# Designing a minibinder against a Galbibacter oxidoreductase

A tryptophan on one of the target's helices offers its broad indole ring to a binder, in a site otherwise rich in charged and polar side chains. The target is a coenzyme F420-dependent NADP oxidoreductase from Galbibacter, or possibly one domain of it. All structures and binding outcomes here come from computation, and none has been measured.

Target sequence: MKPKTITIIGEYENFPQILLEDLIAQDLQLLFISAGQQKDARFIEKFDELETLAELEFISCEKQACWEADVIILYNPSVIQSKILERIREVATQKTILIISTQSTTINFKALLPHSKVIEIQEKEIKEDTLNTYFSLGEKKVSTPLDSH

Starting binder, a helical protein of 92 residues: SEEERHERRRRNWYERVLEELEAQKRNADEVKSIEALEDMLRYSRSAEEHFKRRYKEHPEFAEMLRDILRLRAEVIAALEKRLEEVKREARQ

The binder's first helix runs past target Glu57, Trp67, Glu68 and Asp70, while its second faces target Thr93 and His115. Each step mutates the current lead, the best design so far, and is compared with it.

## Step 1: His6→Asn and Ser46→Tyr

The predicted effect is strongly negative, and the variant has no reliable binding pose. In the lead, binder His6 rests against target Ile59 and hydrogen-bonds to Gln64 and Glu68, while binder Ser46 hydrogen-bonds to target His115. Asparagine may be too short for the first role, or tyrosine too bulky for the second. The starting design remains the lead.

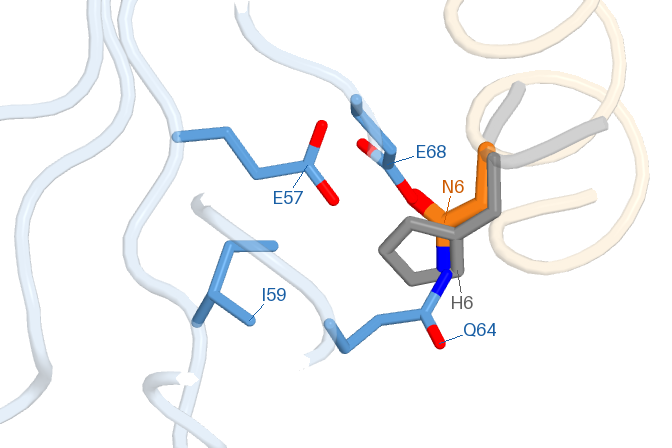
His6→Asn beside target Ile59, Gln64 and Glu68, with the old side chain gray, the new one orange and target residues blue. Each close-up shows one of several predicted models, with close polar atoms joined by dashes; the text counts only contacts that most of the models share.

## Step 2: Tyr14→Trp and Arg16→Glu

This pair has a strongly negative predicted effect, leaving no credible complex, and is discarded. Binder Tyr14 normally hydrogen-bonds to target Trp67, using a hydroxyl that tryptophan lacks. Binder Arg16 forms a salt bridge with target Asp70 and hydrogen-bonds to the backbone of Lys2 and Pro3. Glutamate would put one negative charge beside another, a plausible cause, though untested alone.

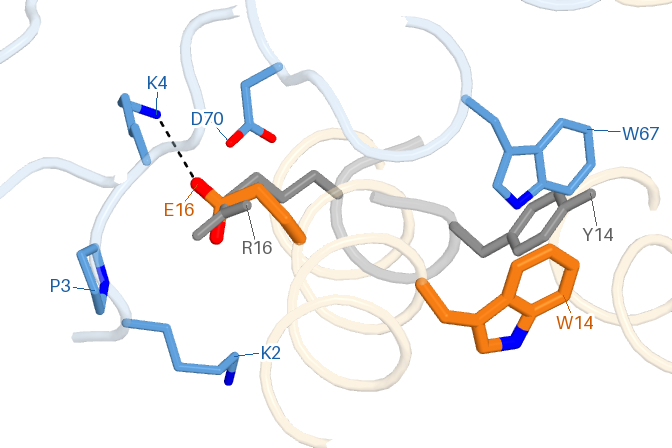
Arg16→Glu and Tyr14→Trp with target Lys2, Pro3, Trp67 and Asp70.

## Step 3: Arg16→His and Arg54→Gln

The predicted effect is positive, and both mutations enter the lead. Binder His16 keeps the hydrogen bond to the target's Lys2 backbone, gives up the one to Pro3, and replaces the Asp70 salt bridge with a hydrogen bond. On the second helix, Gln54 hydrogen-bonds to target Thr93, whereas arginine lay against Glu90. Binder Trp13 also gains packing and a backbone hydrogen bond at target Ala69. Shorter polar side chains may let the helices settle better, but neither mutation can be credited separately.

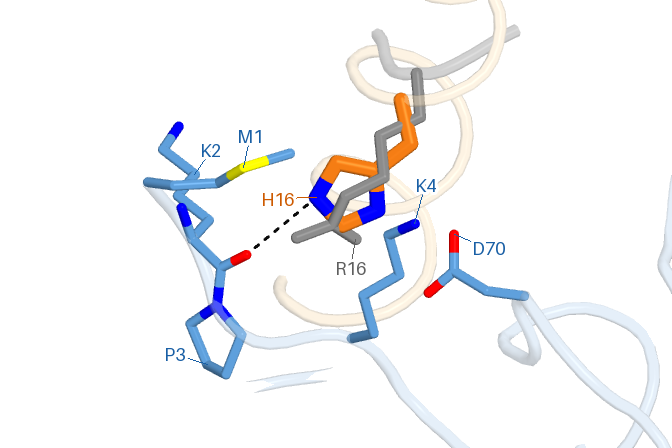
Arg16→His near target Lys2, Pro3, Lys4 and Asp70.

## Step 4: His6→Arg and His16→Arg

With arginine at both positions, the predicted effect is negative and the lead stands. Binder Arg16 recovers its salt bridge to target Asp70, but binder Trp13 loses its hold on target Ala69. Binder Arg6 still hydrogen-bonds to target Gln64, yet lacks histidine's packing on Ile59 and hydrogen bond to Glu68. Restoring a salt bridge need not improve an interface when other contacts are lost alongside it.

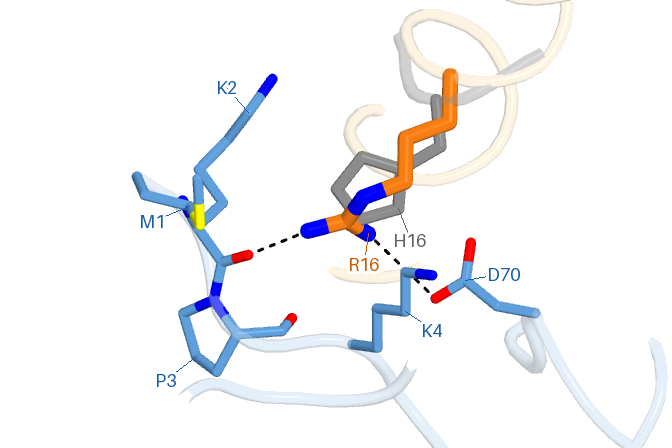
His16→Arg near target Lys2, Pro3, Lys4 and Asp70.

## Step 5: Arg9→Gly, Glu20→Trp and Tyr43→Ala

A strongly negative effect is predicted, with no dependable pose, so the lead is unchanged. Binder Arg9 lies across target Thr5, Gln29 and Leu31 and forms salt bridges with Glu57 and Glu68. Glycine removes that side chain and tends to destabilize helices. Alanine likewise removes the ring that binder Tyr43 sets against target Gln94, His115 and Ser116. Tryptophan adds bulk where binder Glu20 only grazes target Gln94. Any of these could contribute.

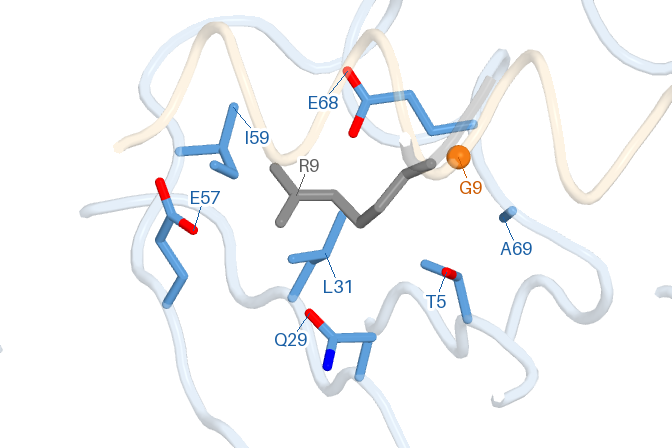
Arg9→Gly overlaid on the earlier design's pose, with target Thr5, Gln29, Leu31, Glu57 and Glu68.

## Step 6: His16→Lys, Glu20→Arg and Tyr43→Phe

These mutations yield a strongly negative predicted effect and no trustworthy pose, and are dropped. Lysine at binder position 16 might pair with target Asp70, but it also brings positive charge toward Lys2 and Lys4. Arg20 reverses a binder charge near target Gln94, and Phe43 keeps the ring while losing the hydroxyl. Added positive charge beside a lysine-rich surface is one possible explanation.

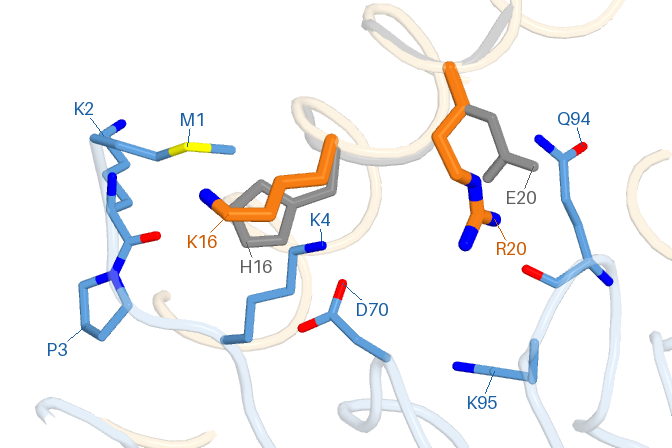
His16→Lys and Glu20→Arg overlaid on the earlier design's pose, with target Lys2, Lys4, Asp70, Gln94 and Lys95.

## Step 7: Gln24→Glu, His50→Ser and Val86→Ala

Here the predicted effect is positive, and all three are carried forward. Binder position 24, previously without a lasting contact, now forms a salt bridge with target Lys117, and binder Tyr43 packs against that lysine too. Binder Ser50 gives up histidine's contacts with target Glu90 and Val91 but keeps the Thr93 hydrogen bond and the packing on His115. Binder position 86 has no persistent target contact either way. The new charge pair and the compact serine may both help.

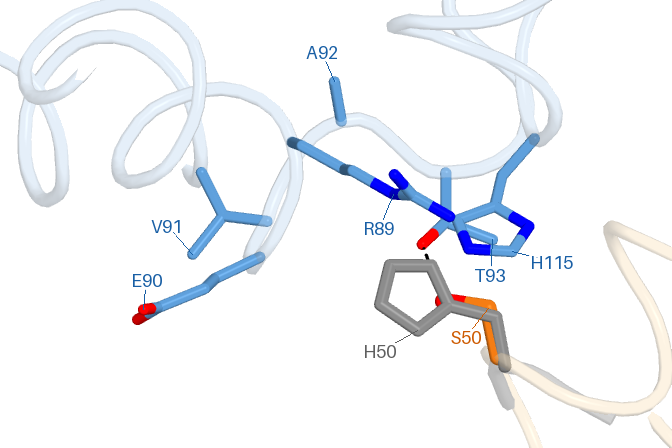
His50→Ser among target Glu90, Val91, Thr93 and His115.

## Step 8: Glu2→Met and Phe51→Leu

The predicted effect is neutral, and neither is kept. Binder Met2 removes a like-charge pairing with target Glu57 but scarcely touches it. Binder Leu51 still packs on target Thr93, without reaching Gln94 as phenylalanine does. Elsewhere, binder Val17 and Tyr43 gain contacts with target Gln94, while Trp13 and Tyr14 lose theirs with target Trp67. Gains and losses may cancel.

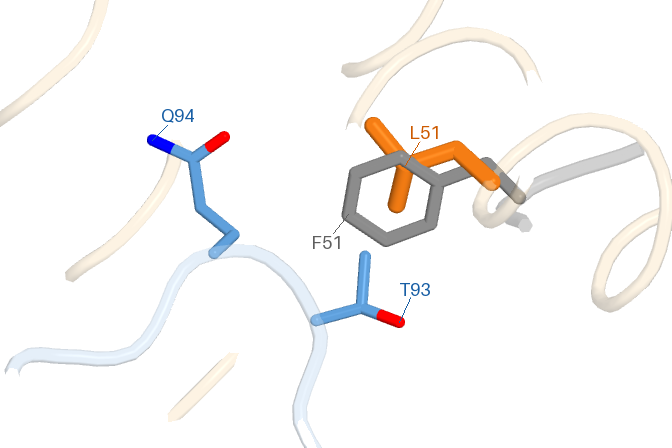
Phe51→Leu beside target Thr93 and Gln94.

## Step 9: Glu20→Lys, Glu24→Lys and Ser50→Arg

The predicted effect of this trio is strongly negative, with no convincing pose, and the lead is retained. In the lead, binder Glu20 hydrogen-bonds to target Gln94 and binder Glu24 pairs with target Lys117. Lysines would turn local attraction into repulsion. Arginine at binder position 50 may also crowd the place where serine meets target Thr93 and His115.

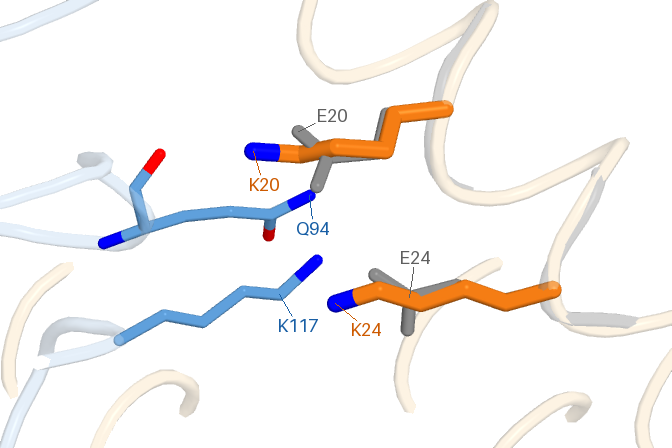
Glu20→Lys and Glu24→Lys overlaid on the earlier design's pose, with target Gln94 and Lys117.

## Step 10: Trp13→Leu, Ser46→Ile and Ala47→Ser

The outcome is a strongly negative predicted effect, and the variant, which docks differently, is rejected. Binder Trp13 had packed among target Trp67, Ala69, Asp70, Thr93 and Lys95, whereas Leu13 lies on Asp40, Ala41, Ile44 and Phe58. Binder Ile46 and Ser47 leave the target's His115 region for Gln38 and Gln37. Leucine and isoleucine side chains cannot hydrogen-bond, so the original site may lose the bonds from binder Trp13 to target Ala69 and from binder Ser46 to target Pro114 and His115.

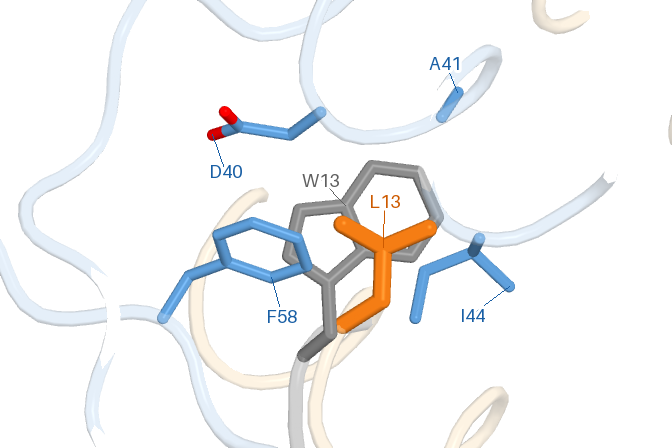
Trp13→Leu in the superimposed designs, with target Asp40, Ala41, Ile44 and Phe58.

## Step 11: Leu21→Met and Arg72→Lys

These conservative mutations are predicted to be neutral, leaving the lead in place. Binder Met21 packs on target Gln94 as leucine does, and Lys72, on the binder's third helix, preserves arginine's hydrogen bond to it. Binder Val17 and Glu24 gain contacts with that glutamine, while Arg10 and Trp13 lose packing on target Trp67.

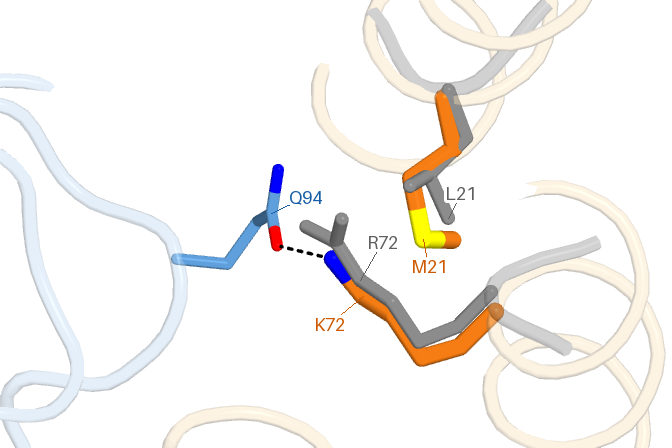
Leu21→Met and Arg72→Lys around target Gln94.

## Step 12: Tyr14→Arg, Ser46→Gln and Arg53→Gln

A negative effect is predicted, and the mutations are set aside. Binder Arg14 loses tyrosine's hydrogen bond to target Trp67. Binder Gln46 only brushes target Pro114 and His115, where serine forms hydrogen bonds, and Gln53 loses a marginal contact with His115. Binder Trp13 also loses target Trp67 and Ala69. A new salt bridge from binder Arg8 to target Glu55 does not appear to compensate. Glutamine is polar, but probably too long to replace serine here.

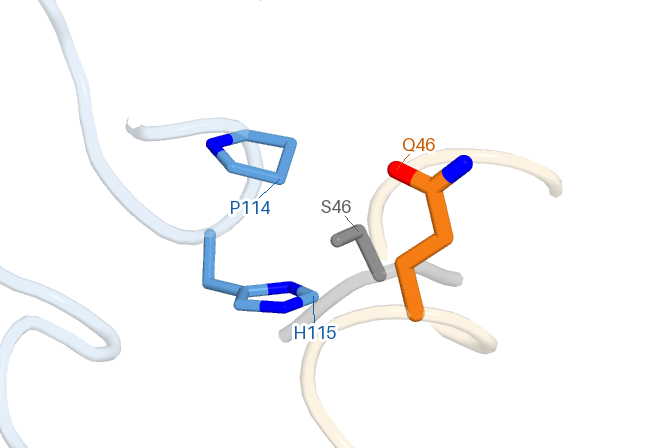
Ser46→Gln beside target Pro114 and His115.

## Step 13: Arg8→Phe, Arg9→Tyr and Phe61→Met

For this set the predicted effect is negative, so the lead holds. Binder Tyr9 packs on target Gln29 and Glu68 but lacks arginine's salt bridges to Glu57 and Glu68 and its packing on Thr5 and Leu31. Binder Phe8 loses a glancing contact with target Gln29, and Met61, in a binder loop, no longer rests on target Trp67. Binder Arg10 loses its salt bridge to target Glu68 as well. This acidic patch seems to prefer positive charge to aromatic bulk.

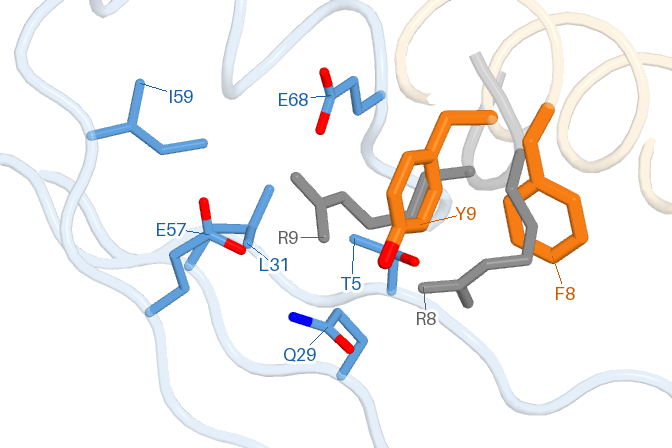
Arg9→Tyr and Arg8→Phe with target Thr5, Gln29, Leu31, Glu57 and Glu68.

## Step 14: Trp13→His, Met40→Leu and Arg72→Lys

The predicted effect is positive, making this the current lead. Binder His13 packs less widely than tryptophan, but keeps the hydrogen bond to the target's Ala69 backbone and adds bonds to Asp70 and Lys95. Its imidazole can both donate and accept, which suits these oppositely charged neighbors. Binder position 40 makes no stable target contact, and Lys72 keeps the bond to target Gln94, which binder Glu24 and Tyr43 now also hydrogen-bond to. Since Arg72→Lys was part of a neutral pair in step 11, His13 is the likeliest contributor, though it is not isolated.

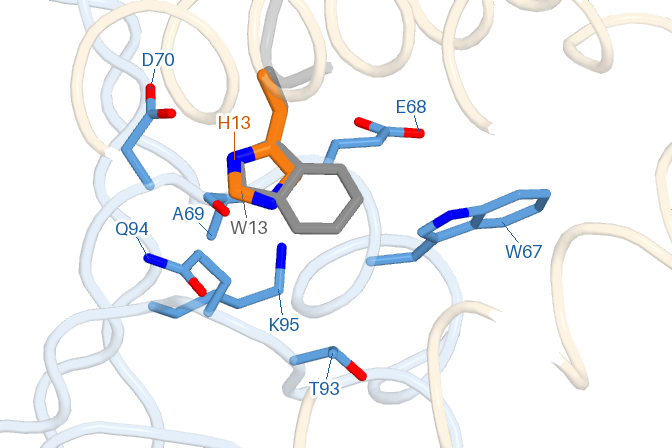
Trp13→His among target Trp67, Ala69, Asp70 and Lys95.

## Step 15: Glu2→Pro and Arg10→Trp

The predicted effect is neutral, and the lead stays. Binder Pro2 removes the like-charge pairing with target Glu57. Binder Trp10 keeps packing on target Trp67 but forfeits arginine's salt bridge to Glu68. Binder Gln54 gains contact with target Trp67 as Tyr14 loses its hydrogen bond there, so the changes may balance.

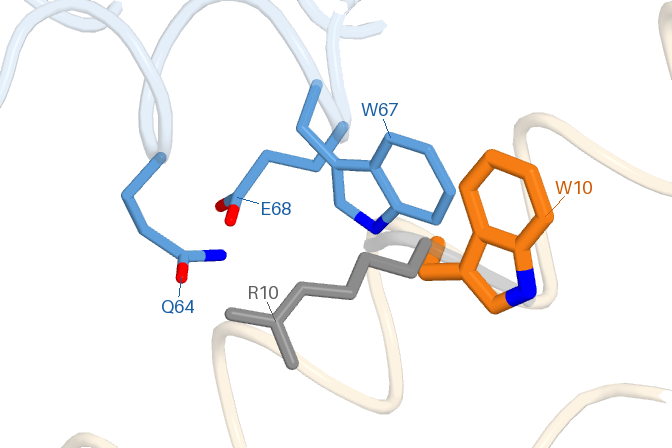
Arg10→Trp near target Gln64, Trp67 and Glu68.

## The resulting design

The best design comes from step 14. It carries Trp13→His, Arg16→His, Gln24→Glu, Met40→Leu, His50→Ser, Arg54→Gln, Arg72→Lys and Val86→Ala. Its interface is confidently modelled, and the predicted effect relative to the start is strongly positive.

Final sequence: SEEERHERRRRNHYEHVLEELEAEKRNADEVKSIEALEDLLRYSRSAEESFKRQYKEHPEFAEMLRDILRLKAEVIAALEKRLEEAKREARQ

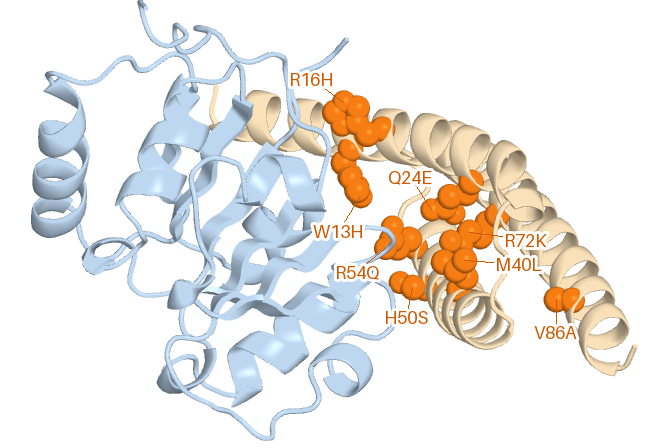
The final complex, with the target pale blue, the binder pale orange and side chains that differ from the start as orange spheres.

## What this target wants from a binder

Because mutations came in groups, each preference is an inference. On the binder's first helix, the predictions favor His6 and Arg9 against the target's acidic Glu57 and Glu68 patch, and compact, hydrogen-bonding histidines at 13 and 16 around target Asp70. Glutamates at binder positions 20 and 24 complement target Gln94 and Lys117, and binder Tyr14 and Phe61 supply aromatic partners for target Trp67.

On the second helix, they favor Tyr43 across target Gln94 and His115 to Lys117, serines at 46 and 50 close to target His115 and Thr93, and Gln54 bonding to that threonine. Binder positions 2, 10, 21, 51 and 72 appear more tolerant.

The predictions argue against positive charge at binder positions 20 and 24, glutamate or lysine at 16, larger side chains at 46, leucine at 13, and the loss of arginine at 9.